# Editing an antibody against a Chryseolinea sorting domain

The target is a Por secretion system C-terminal sorting domain-containing protein from Chryseolinea, possibly just one domain of it.

Target: MKPVIYPNPADEFIRIDNSNLCINLYTALGHEVPIVVTPRSDGQYMQVRHLPEGMYFIRTNDHENIALQKVIVLHDR

Starting antibody Fv: VH: QVQLQQSGAELSKPGASVKMSCKASGYNFAVYFMHWIKQRPGQGLEWIGYIIAEIDFTEYNQNFKDKATLTADKSSSTAYMELSSLTSEDSAVYYCARLDPKDDYWGQGTTLTVSS VL: DIQLTQSPSSLAVSAGDNVTMSCKSSQSLYHSALKQNMLAWYQQKPGQSPKLLIYWASTRASGVPDRFTGSGSGTDFTLTISRVQVEDLAIYYCHQSYGKLTFGGGTKLEIK

Structure prediction before any mutation:
């Protein structure tokens, strides 16, 4: 079962509804991006404000399931 | 252990098509990027594109959009590349590769020779 | 597309020498949001697939001897091999991942 990830598109952060996941972020070109993740009571928050607009892929691993999901970073101007 | 095993050498004529394979083992194939890279002698390495089998997503170098078609079969953990309308410029070694930021895994390469 | 120009195209040295090779990018590879130079170095020995040596311009991949040193930022990057050994005979490619992936033309290292 893959985690719920929102908002999508994202501007400032992406919330992941599971606090025990290993998270990797990839650009549309397949290269891993260093991430900053802040755990909170309602999930993990990954900051994306600093990332260029575009398509990204999030891989999540809870040691039983690995999932990969597409996300769009889009900033208000 | 991550292993990528590619199909054997190909000899083709101009105008034909060829489909080569890359079988992955030792990891969850579908949730990683599978890249394809072309190497002509003396011309270095050229990125063709990638596929993510889990979501059936492909991205191509624009130079290869009308040349290469990337597909995958999740059940056999195998990626495929089809090259169409072959010319002598397509003669090269073709690699499949999983390119993680800190590690890389390469197939052994498939040699394609296009001759008249 | 981002072009990478490597120099020299080839060089020949004696075992024990230090060598330096250059990779110049048509645009900066420093990604300010990621705080990394998106430049890697690959080694390809005769008859073998490429192998990652250096990522993020200066970080050695696992198992790579410390005689391989990457340096530089922005548009200018250097690979230095100290005390070159016979097994270092290879072609060395730079590779960028700031934009769509491209590789340099390679520098062939020969041991005389």
């Amino acid at each position: 079962m893959k985690p719920v990830i929102y908002p999508n598109p994202a501007d400032e952060f992406i919330r992941i509804d599971n606090s025990n996941l290993c998270i990797n972020l990839y650009t549309a070109l397949g290269h891993e991006v260093p991430i900053v993740v802040t755990p909170r009571s309602d999930g993990q928050y990954m900051q994306v404000r600093h990332l260029p607009e575009g398509m990204y892929f999030i891989r999540t691993n809870d040691h039983e399931n690995i999932a990969l999901q597409k996300v769009i970073v889009l900033h208000d101007r | 252990q991550v292993q990528l095993q590619q199909s054997g050498a190909e000899l083709s004529k101009p105008g034909a098509s060829v489909k080569m394979s890359c079988k992955a083992s030792g990891y969850n194939f579908a949730v990683y990027f599978m890249h394809w890279i072309k190497q002509r002698p003396g011309q270095g390495l050229e990125w063709i594109g990638y596929i993510i089998a889990e979501i059936d997503f492909t991205e191509y170098n624009q130079n290869f959009k009308d040349k290469a078609t990337l597909t995958a079969d999740k059940s056999s953990s195998t990626a495929y590349m089809e090259l169409s309308s072959l010319t002598s410029e397509d003669s090269a070694v073709y690699y499949c590769a999983r390119l993680d930021p800190k590690d890389d895994y390469w197939g052994q390469g498939t040699t394609l020779t296009v001759s008249s | 597309d981002i072009q990478l120009t490597q120099s020299p195209s080839s060089l020949a040295v004696s075992a024990g020498d230090n060598v330096t090779m250059s990779c110049k990018s048509s645009q900066s590879l420093y990604h300010s949001a990621l705080k990394q130079n998106m430049l890697a170095w690959y080694q390809q020995k005769p008859g073998q697939s490429p192998k990652l040596l250096i990522y993020w311009a200066s970080t050695r991949a696992s198992g790579v001897p410390d005689r391989f040193t990457g340096s530089g930022s922005g548009t200018d990057f250097t690979l230095t091999i100290s005390r070159v050994q016979v097994e270092d005979l290879a072609i060395y490619y730079c590779h960028q991942s700031y934009g769509k992936l491209t590789f340099g033309g390679g520098t062939k290292l020969e041991i005389k």

The site combines a mostly loop stretch, target Thr27 to Pro34, with a strand surface bearing Met55, Phe57, Arg59, Ile66, Leu68 and Lys70. Numbering runs sequentially along each chain, rather than following an antibody scheme.

All structures and binding effects here are computed, not measured. Each step edits the parent, meaning the best design so far.

## 1. Heavy-chain Phe57Leu and light-chain Leu101Phe

Problem: Heavy-chain Phe57, in CDR-H2, packs against target Met55 and Phe57. Light-chain Leu101, in CDR-L3, grazes target Leu29. True or false: with Phe57Leu and Leu101Phe, predicted binding falls below the parent's.

Solution: True, it is predicted to bind less well, and no reliable pose emerges. Either the lost ring or the added one could be responsible.

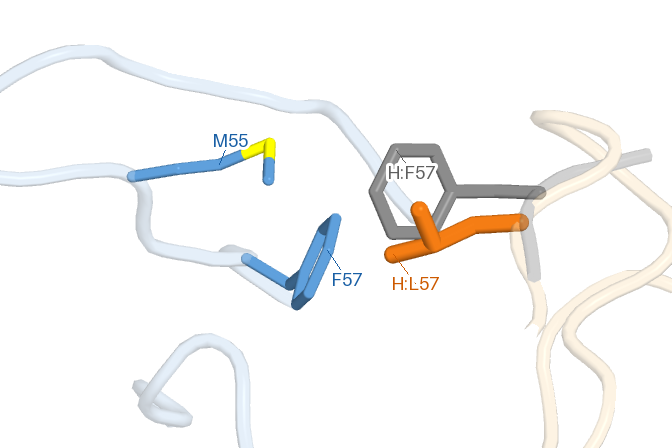
Heavy-chain Phe57Leu beside target Met55 and Phe57, with the old side chain gray, the new one orange and target residues blue. Dashes in these pictures mark polar contacts in a single prediction; some don't hold up in repeat predictions, and the text doesn't count them.

## 2. Heavy-chain Phe33Asn

Problem: Heavy-chain Phe33, in CDR-H1, rests on target Tyr26, Gly30 and Phe57. Does Phe33Asn reduce the predicted hold?

Solution: Yes, the predicted hold is reduced, and the antibody's placement becomes uncertain. A small amide probably cannot cover the surface that the ring does.

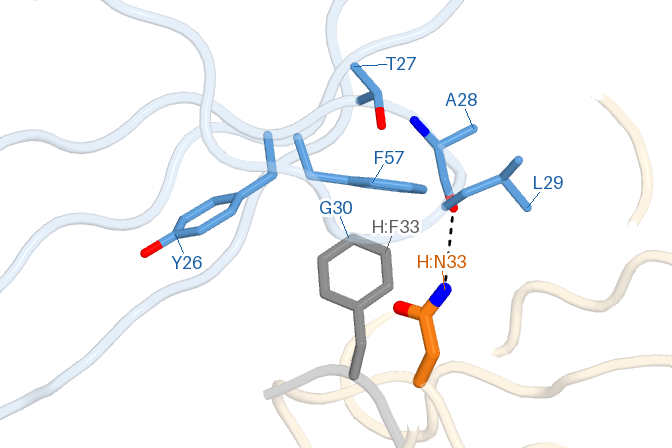
Heavy-chain Phe33Asn with target Tyr26, Gly30 and Phe57.

## 3. Light-chain Leu101Glu

Problem: Light-chain Leu101 only brushes target Leu29. Is Leu101Glu deleterious to predicted binding?

Solution: Yes, it is predicted to be deleterious, leaving no trustworthy pose. A charge may be costly beside a greasy leucine.

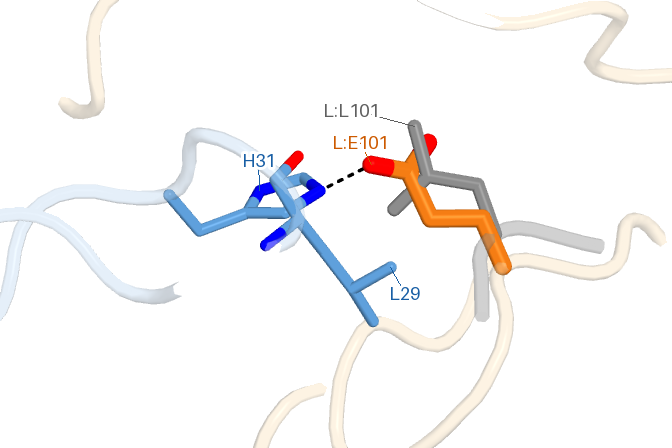
Light-chain Leu101Glu near target Leu29 and His31.

## 4. Heavy-chain Phe33Ile

Problem: Heavy-chain Phe33 again starts against target Tyr26, Gly30 and Phe57. Claim: the Phe33Ile variant is a better predicted binder than the parent. Agree or disagree?

Solution: Disagree; it is predicted to bind worse, without a settled pose. Hydrophobicity alone seems insufficient, so a flat ring may matter.

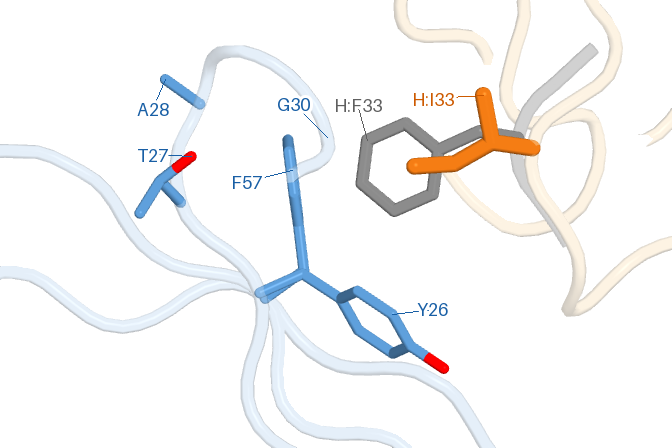
Heavy-chain Phe33Ile with target Tyr26, Gly30 and Phe57.

## 5. Light-chain Leu101Ile

Problem: Light-chain Leu101 sits at the edge of target Leu29. True or false: Leu101Ile weakens predicted binding.

Solution: False; it is predicted to bind about as well. Ile101 makes no lasting target contact, and the hydrogen bond to target Arg59 shifts from heavy-chain Val31 to Tyr32. A similar nonpolar side chain appears tolerable, but the starting design remains the parent.

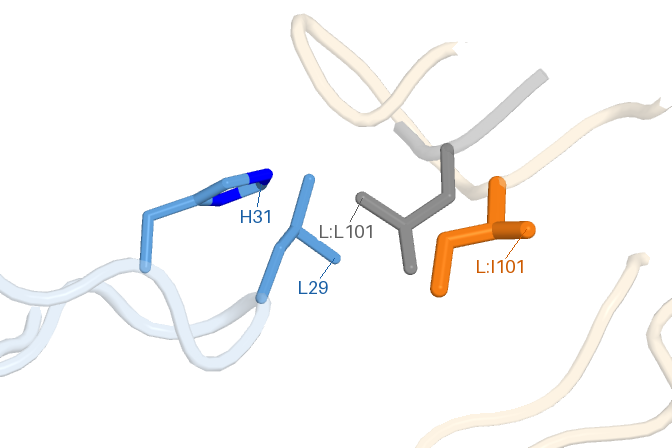
Light-chain Leu101Ile near target Leu29 and His31.

## 6. Heavy-chain Phe33His and light-chain Lys100Ala

Problem: Heavy-chain Phe33 contacts target Tyr26, Gly30 and Phe57, while light-chain Lys100, in CDR-L3, skims target Leu29. Do Phe33His and Lys100Ala loosen the predicted hold?

Solution: No, the predicted hold becomes firmer, and this is the new parent. His33 packs against target Leu29 and Phe57 and hydrogen-bonds to the backbone of Ala28. Ala100 has no steady contact, but neighboring light-chain Leu101 now packs against target Leu29. Heavy-chain Val31 and Tyr32 let go of target Arg59.

Histidine offers both a flat ring and a polar partner for the loop, which may help. So may removing lysine's charge, and neither edit is tested alone.

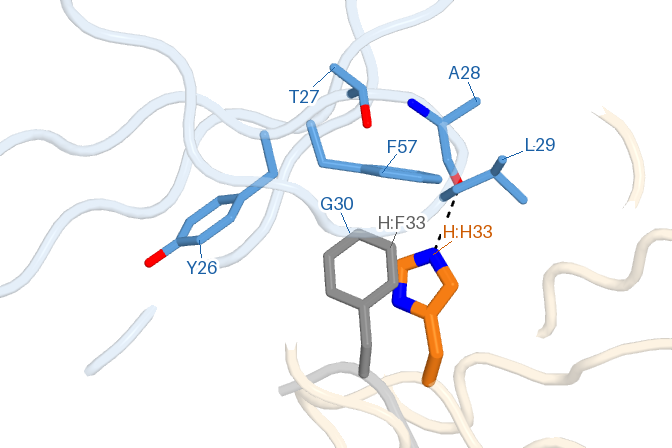
Heavy-chain Phe33His with target Ala28, Leu29 and Phe57.

## 7. Heavy-chain Phe57Met

Problem: Heavy-chain Phe57 lies against target Met55 and Phe57. Is Phe57Met deleterious to predicted binding?

Solution: Yes, the prediction is strongly deleterious, with no dependable pose. Flexible methionine is hydrophobic, but probably cannot replace a rigid aromatic face on this patch.

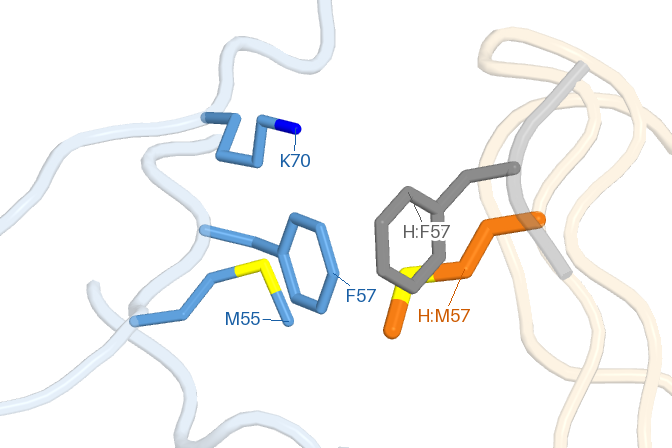
Heavy-chain Phe57Met near target Met55, Phe57 and Lys70.

## 8. Heavy-chain His33Asp and Phe57Asp

Problem: Heavy-chain His33 bonds to the target Ala28 backbone and touches Leu29 and Phe57; heavy-chain Phe57 covers target Met55 and Phe57. Claim: His33Asp with Phe57Asp makes a better predicted binder. Agree or disagree?

Solution: Disagree; it is predicted to bind far worse, and its pose is uncertain. Two charges replacing rings likely suit this nonpolar surface poorly, though their effects cannot be separated.

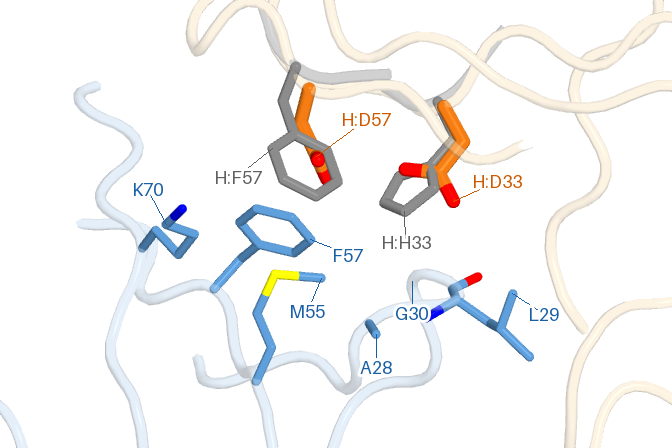
Heavy-chain His33Asp and Phe57Asp, overlaid on the parent's pose, near target Ala28, Leu29, Met55 and Phe57.

## 9. Heavy-chain His33Tyr and light-chain Gly99Trp

Problem: Heavy-chain His33 engages target Ala28, Leu29 and Phe57. Light-chain Gly99, in CDR-L3, just reaches target Leu29. True or false: His33Tyr with Gly99Trp lowers predicted binding.

Solution: True, it is predicted to bind far less well, with no convincing placement. Both edits add bulk, and either might crowd the target loop.

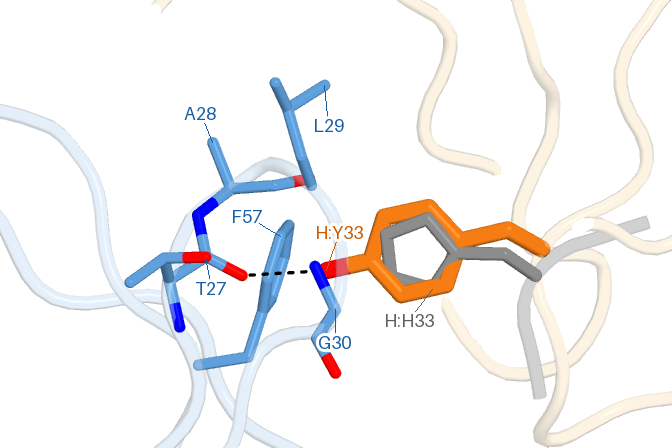
Heavy-chain His33Tyr with target Ala28, Leu29 and Phe57.

## 10. Light-chain Gly99Leu

Problem: Light-chain Gly99 has only that faint contact with target Leu29. Does Gly99Leu reduce the predicted hold?

Solution: No, the predicted hold is essentially unaffected. Leu99 still only grazes target Leu29, so the extra side chain apparently finds little to grip. The parent stays.

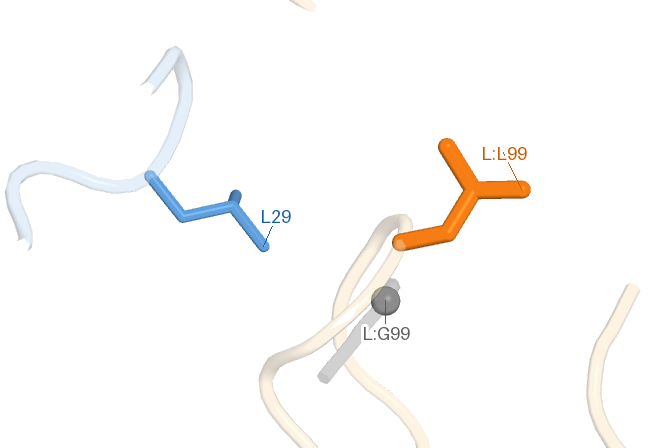
Light-chain Gly99Leu beside target Leu29.

## 11. Heavy-chain Pro101Tyr

Problem: Heavy-chain Pro101, in CDR-H3, packs against target His31. Is Pro101Tyr deleterious to predicted binding?

Solution: Yes, it is predicted to be deleterious. Tyr101 touches the same histidine and gains no new partner. The contacts do not explain the drop.

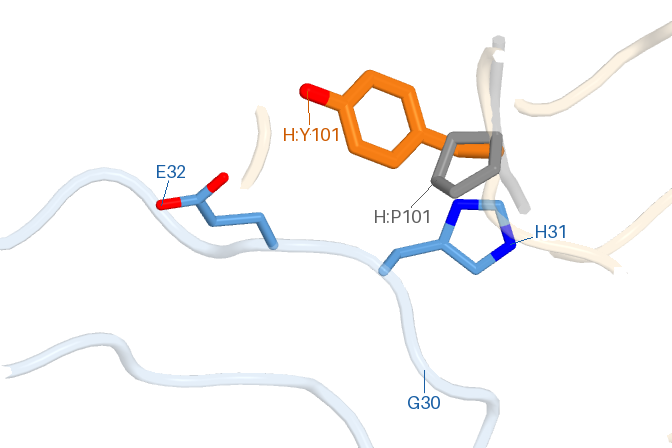
Heavy-chain Pro101Tyr with target Gly30, His31 and Glu32.

## 12. Heavy-chain Asn28Trp

Problem: Heavy-chain Asn28, in CDR-H1, lightly touches target Ile66. Claim: Asn28Trp improves predicted binding. Agree or disagree?

Solution: Disagree; it is predicted to bind worse. Trp28 packs against target Ile66, but heavy-chain Val31 loses its own contact there. The large ring may simply displace a useful neighbor.

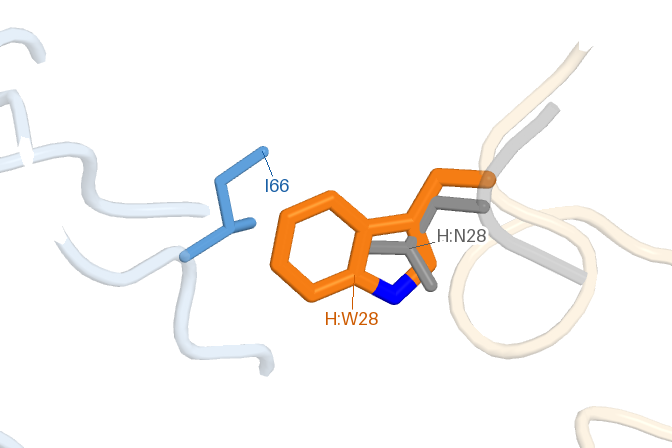
Heavy-chain Asn28Trp beside target Ile66.

## 13. Heavy-chain Phe57Asn

Problem: Heavy-chain Phe57 still sits on target Met55 and Phe57. True or false: with Phe57Asn, predicted binding trails the parent's.

Solution: True, predicted binding is far weaker, and no clear pose forms. Like methionine, asparagine lacks the ring this patch seems to need.

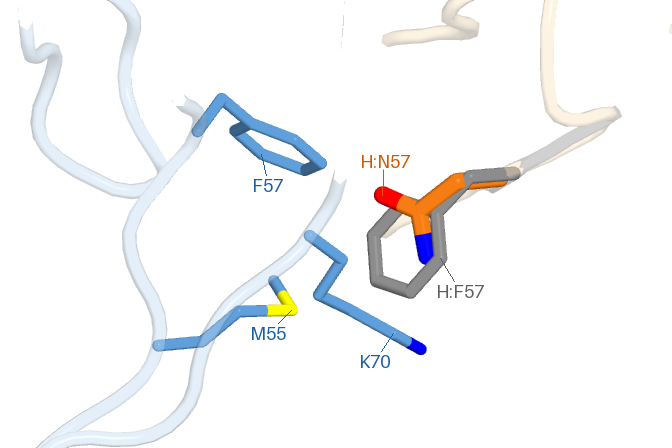
Heavy-chain Phe57Asn near target Met55, Phe57 and Lys70.

## 14. Heavy-chain Tyr50Asp and Phe57Met

Problem: In CDR-H2, heavy-chain Tyr50 hydrogen-bonds to the target Ala28 backbone and packs against Leu29, while heavy-chain Phe57 meets target Met55 and Phe57. Do Tyr50Asp and Phe57Met reduce the predicted hold?

Solution: Yes, the predicted hold is greatly reduced, and the pose is unreliable. Phe57Met alone already causes a large drop, so this says little about Tyr50.

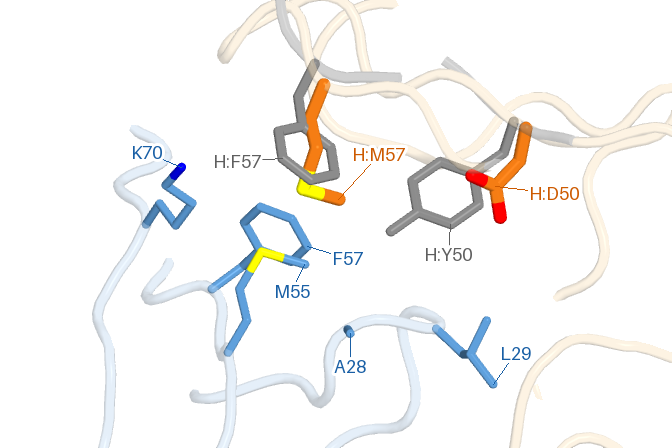
Heavy-chain Tyr50Asp and Phe57Met, overlaid on the parent's pose, near target Ala28, Leu29, Met55 and Phe57.

## 15. Light-chain Leu101Arg

Problem: In this parent, light-chain Leu101 packs against target Leu29. Is Leu101Arg deleterious to predicted binding?

Solution: Yes, the predicted harm is large, with no credible pose. Together with the glutamate result, this suggests that neither charge suits this nonpolar spot.

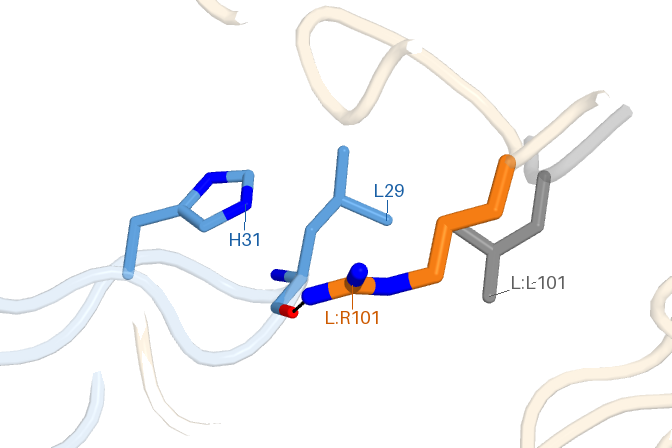
Light-chain Leu101Arg near target Leu29 and His31.

## 16. Light-chain Leu34Val

Problem: Light-chain Leu34, in CDR-L1, presses on target Thr27, His31 and Val33. Claim: the Leu34Val variant is a better predicted binder. Agree or disagree?

Solution: Agree, it is predicted to bind better and becomes the parent. Val34 only skims target Thr27 and His31 through Pro34. However, light-chain Ala33 gains contact with target Val33, and heavy-chain Ile52 with target Leu68. The shorter side chain may let its surroundings settle closer.

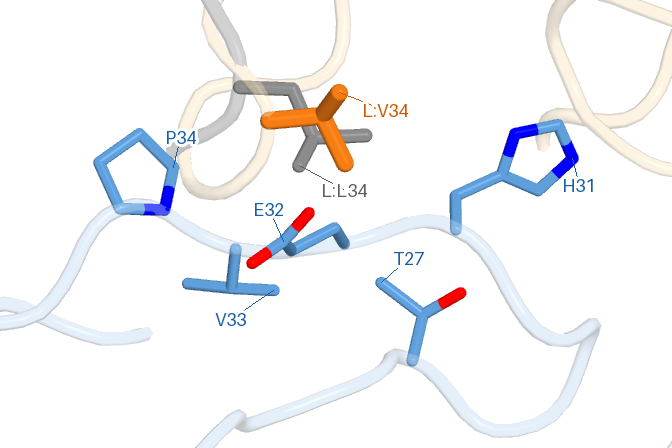
Light-chain Leu34Val with target Thr27, His31, Glu32, Val33 and Pro34.

## 17. Heavy-chain Pro101Asp

Problem: Heavy-chain Pro101 leans on target His31. True or false: Pro101Asp weakens predicted binding.

Solution: False; it is predicted to bind better, and the edit is carried forward. Asp101 keeps the packing and adds hydrogen bonds to target His31 and the Glu32 backbone. Light-chain Ser97 gains a backbone hydrogen bond to that histidine, although heavy-chain Ile52 loses target Leu68. A short carboxylate likely reaches polar partners that proline and tyrosine leave unused.

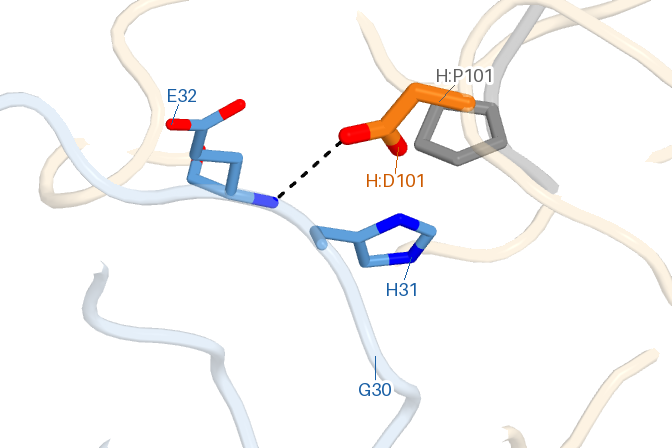
Heavy-chain Pro101Asp with target Gly30, His31 and Glu32.

## 18. Light-chain Gly99Ser

Problem: Light-chain Gly99 remains at the fringe of target Leu29. Does Gly99Ser reduce the predicted hold?

Solution: No, the predicted hold is about the same. Ser99, like leucine before it, makes only glancing contact with target Leu29, suggesting that this position contributes little. The parent is kept.

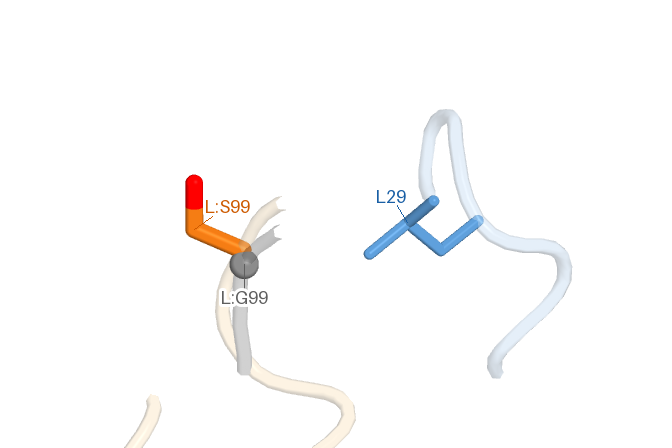
Light-chain Gly99Ser beside target Leu29.

## What this target wants

The best design comes from step 17 and carries heavy-chain Phe33His and Pro101Asp with light-chain Leu34Val and Lys100Ala. It has a confidently modelled interface and is predicted to bind far better than the start.

Final design: VH: QVQLQQSGAELSKPGASVKMSCKASGYNFAVYHMHWIKQRPGQGLEWIGYIIAEIDFTEYNQNFKDKATLTADKSSSTAYMELSSLTSEDSAVYYCARLDDKDDYWGQGTTLTVSS VL: DIQLTQSPSSLAVSAGDNVTMSCKSSQSLYHSAVKQNMLAWYQQKPGQSPKLLIYWASTRASGVPDRFTGSGSGTDFTLTISRVQVEDLAIYYCHQSYGALTFGGGTKLEIK

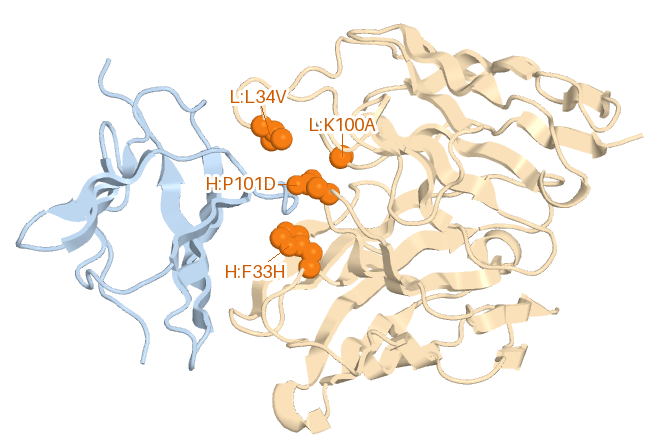
The final complex, with the target pale blue, the binder pale orange and the side chains that differ from the start as orange spheres.

On the strand surface, the predictions favor phenylalanine at heavy-chain 57, against target Met55, Phe57 and Lys70. Heavy-chain Ile52 and Ile55, never edited, add nonpolar cover over target Phe57.

Along the loop, they favor hydrogen bonds backed by packing. Heavy-chain His33, introduced together with light-chain Ala100, bonds to the target Ala28 and Gly30 backbone, and heavy-chain Tyr50 also bonds to Ala28. Heavy-chain Asp101 and light-chain Ser97 hold target His31. The light chain does best with a compact valine at 34 and an aliphatic residue at 101, beside target Leu29, while position 99 accepts glycine, serine or leucine.

The predictions argue against removing the ring at heavy-chain 33 or 57, placing a charge at light-chain 101, or adding a bulky aromatic at heavy-chain 28 or 101.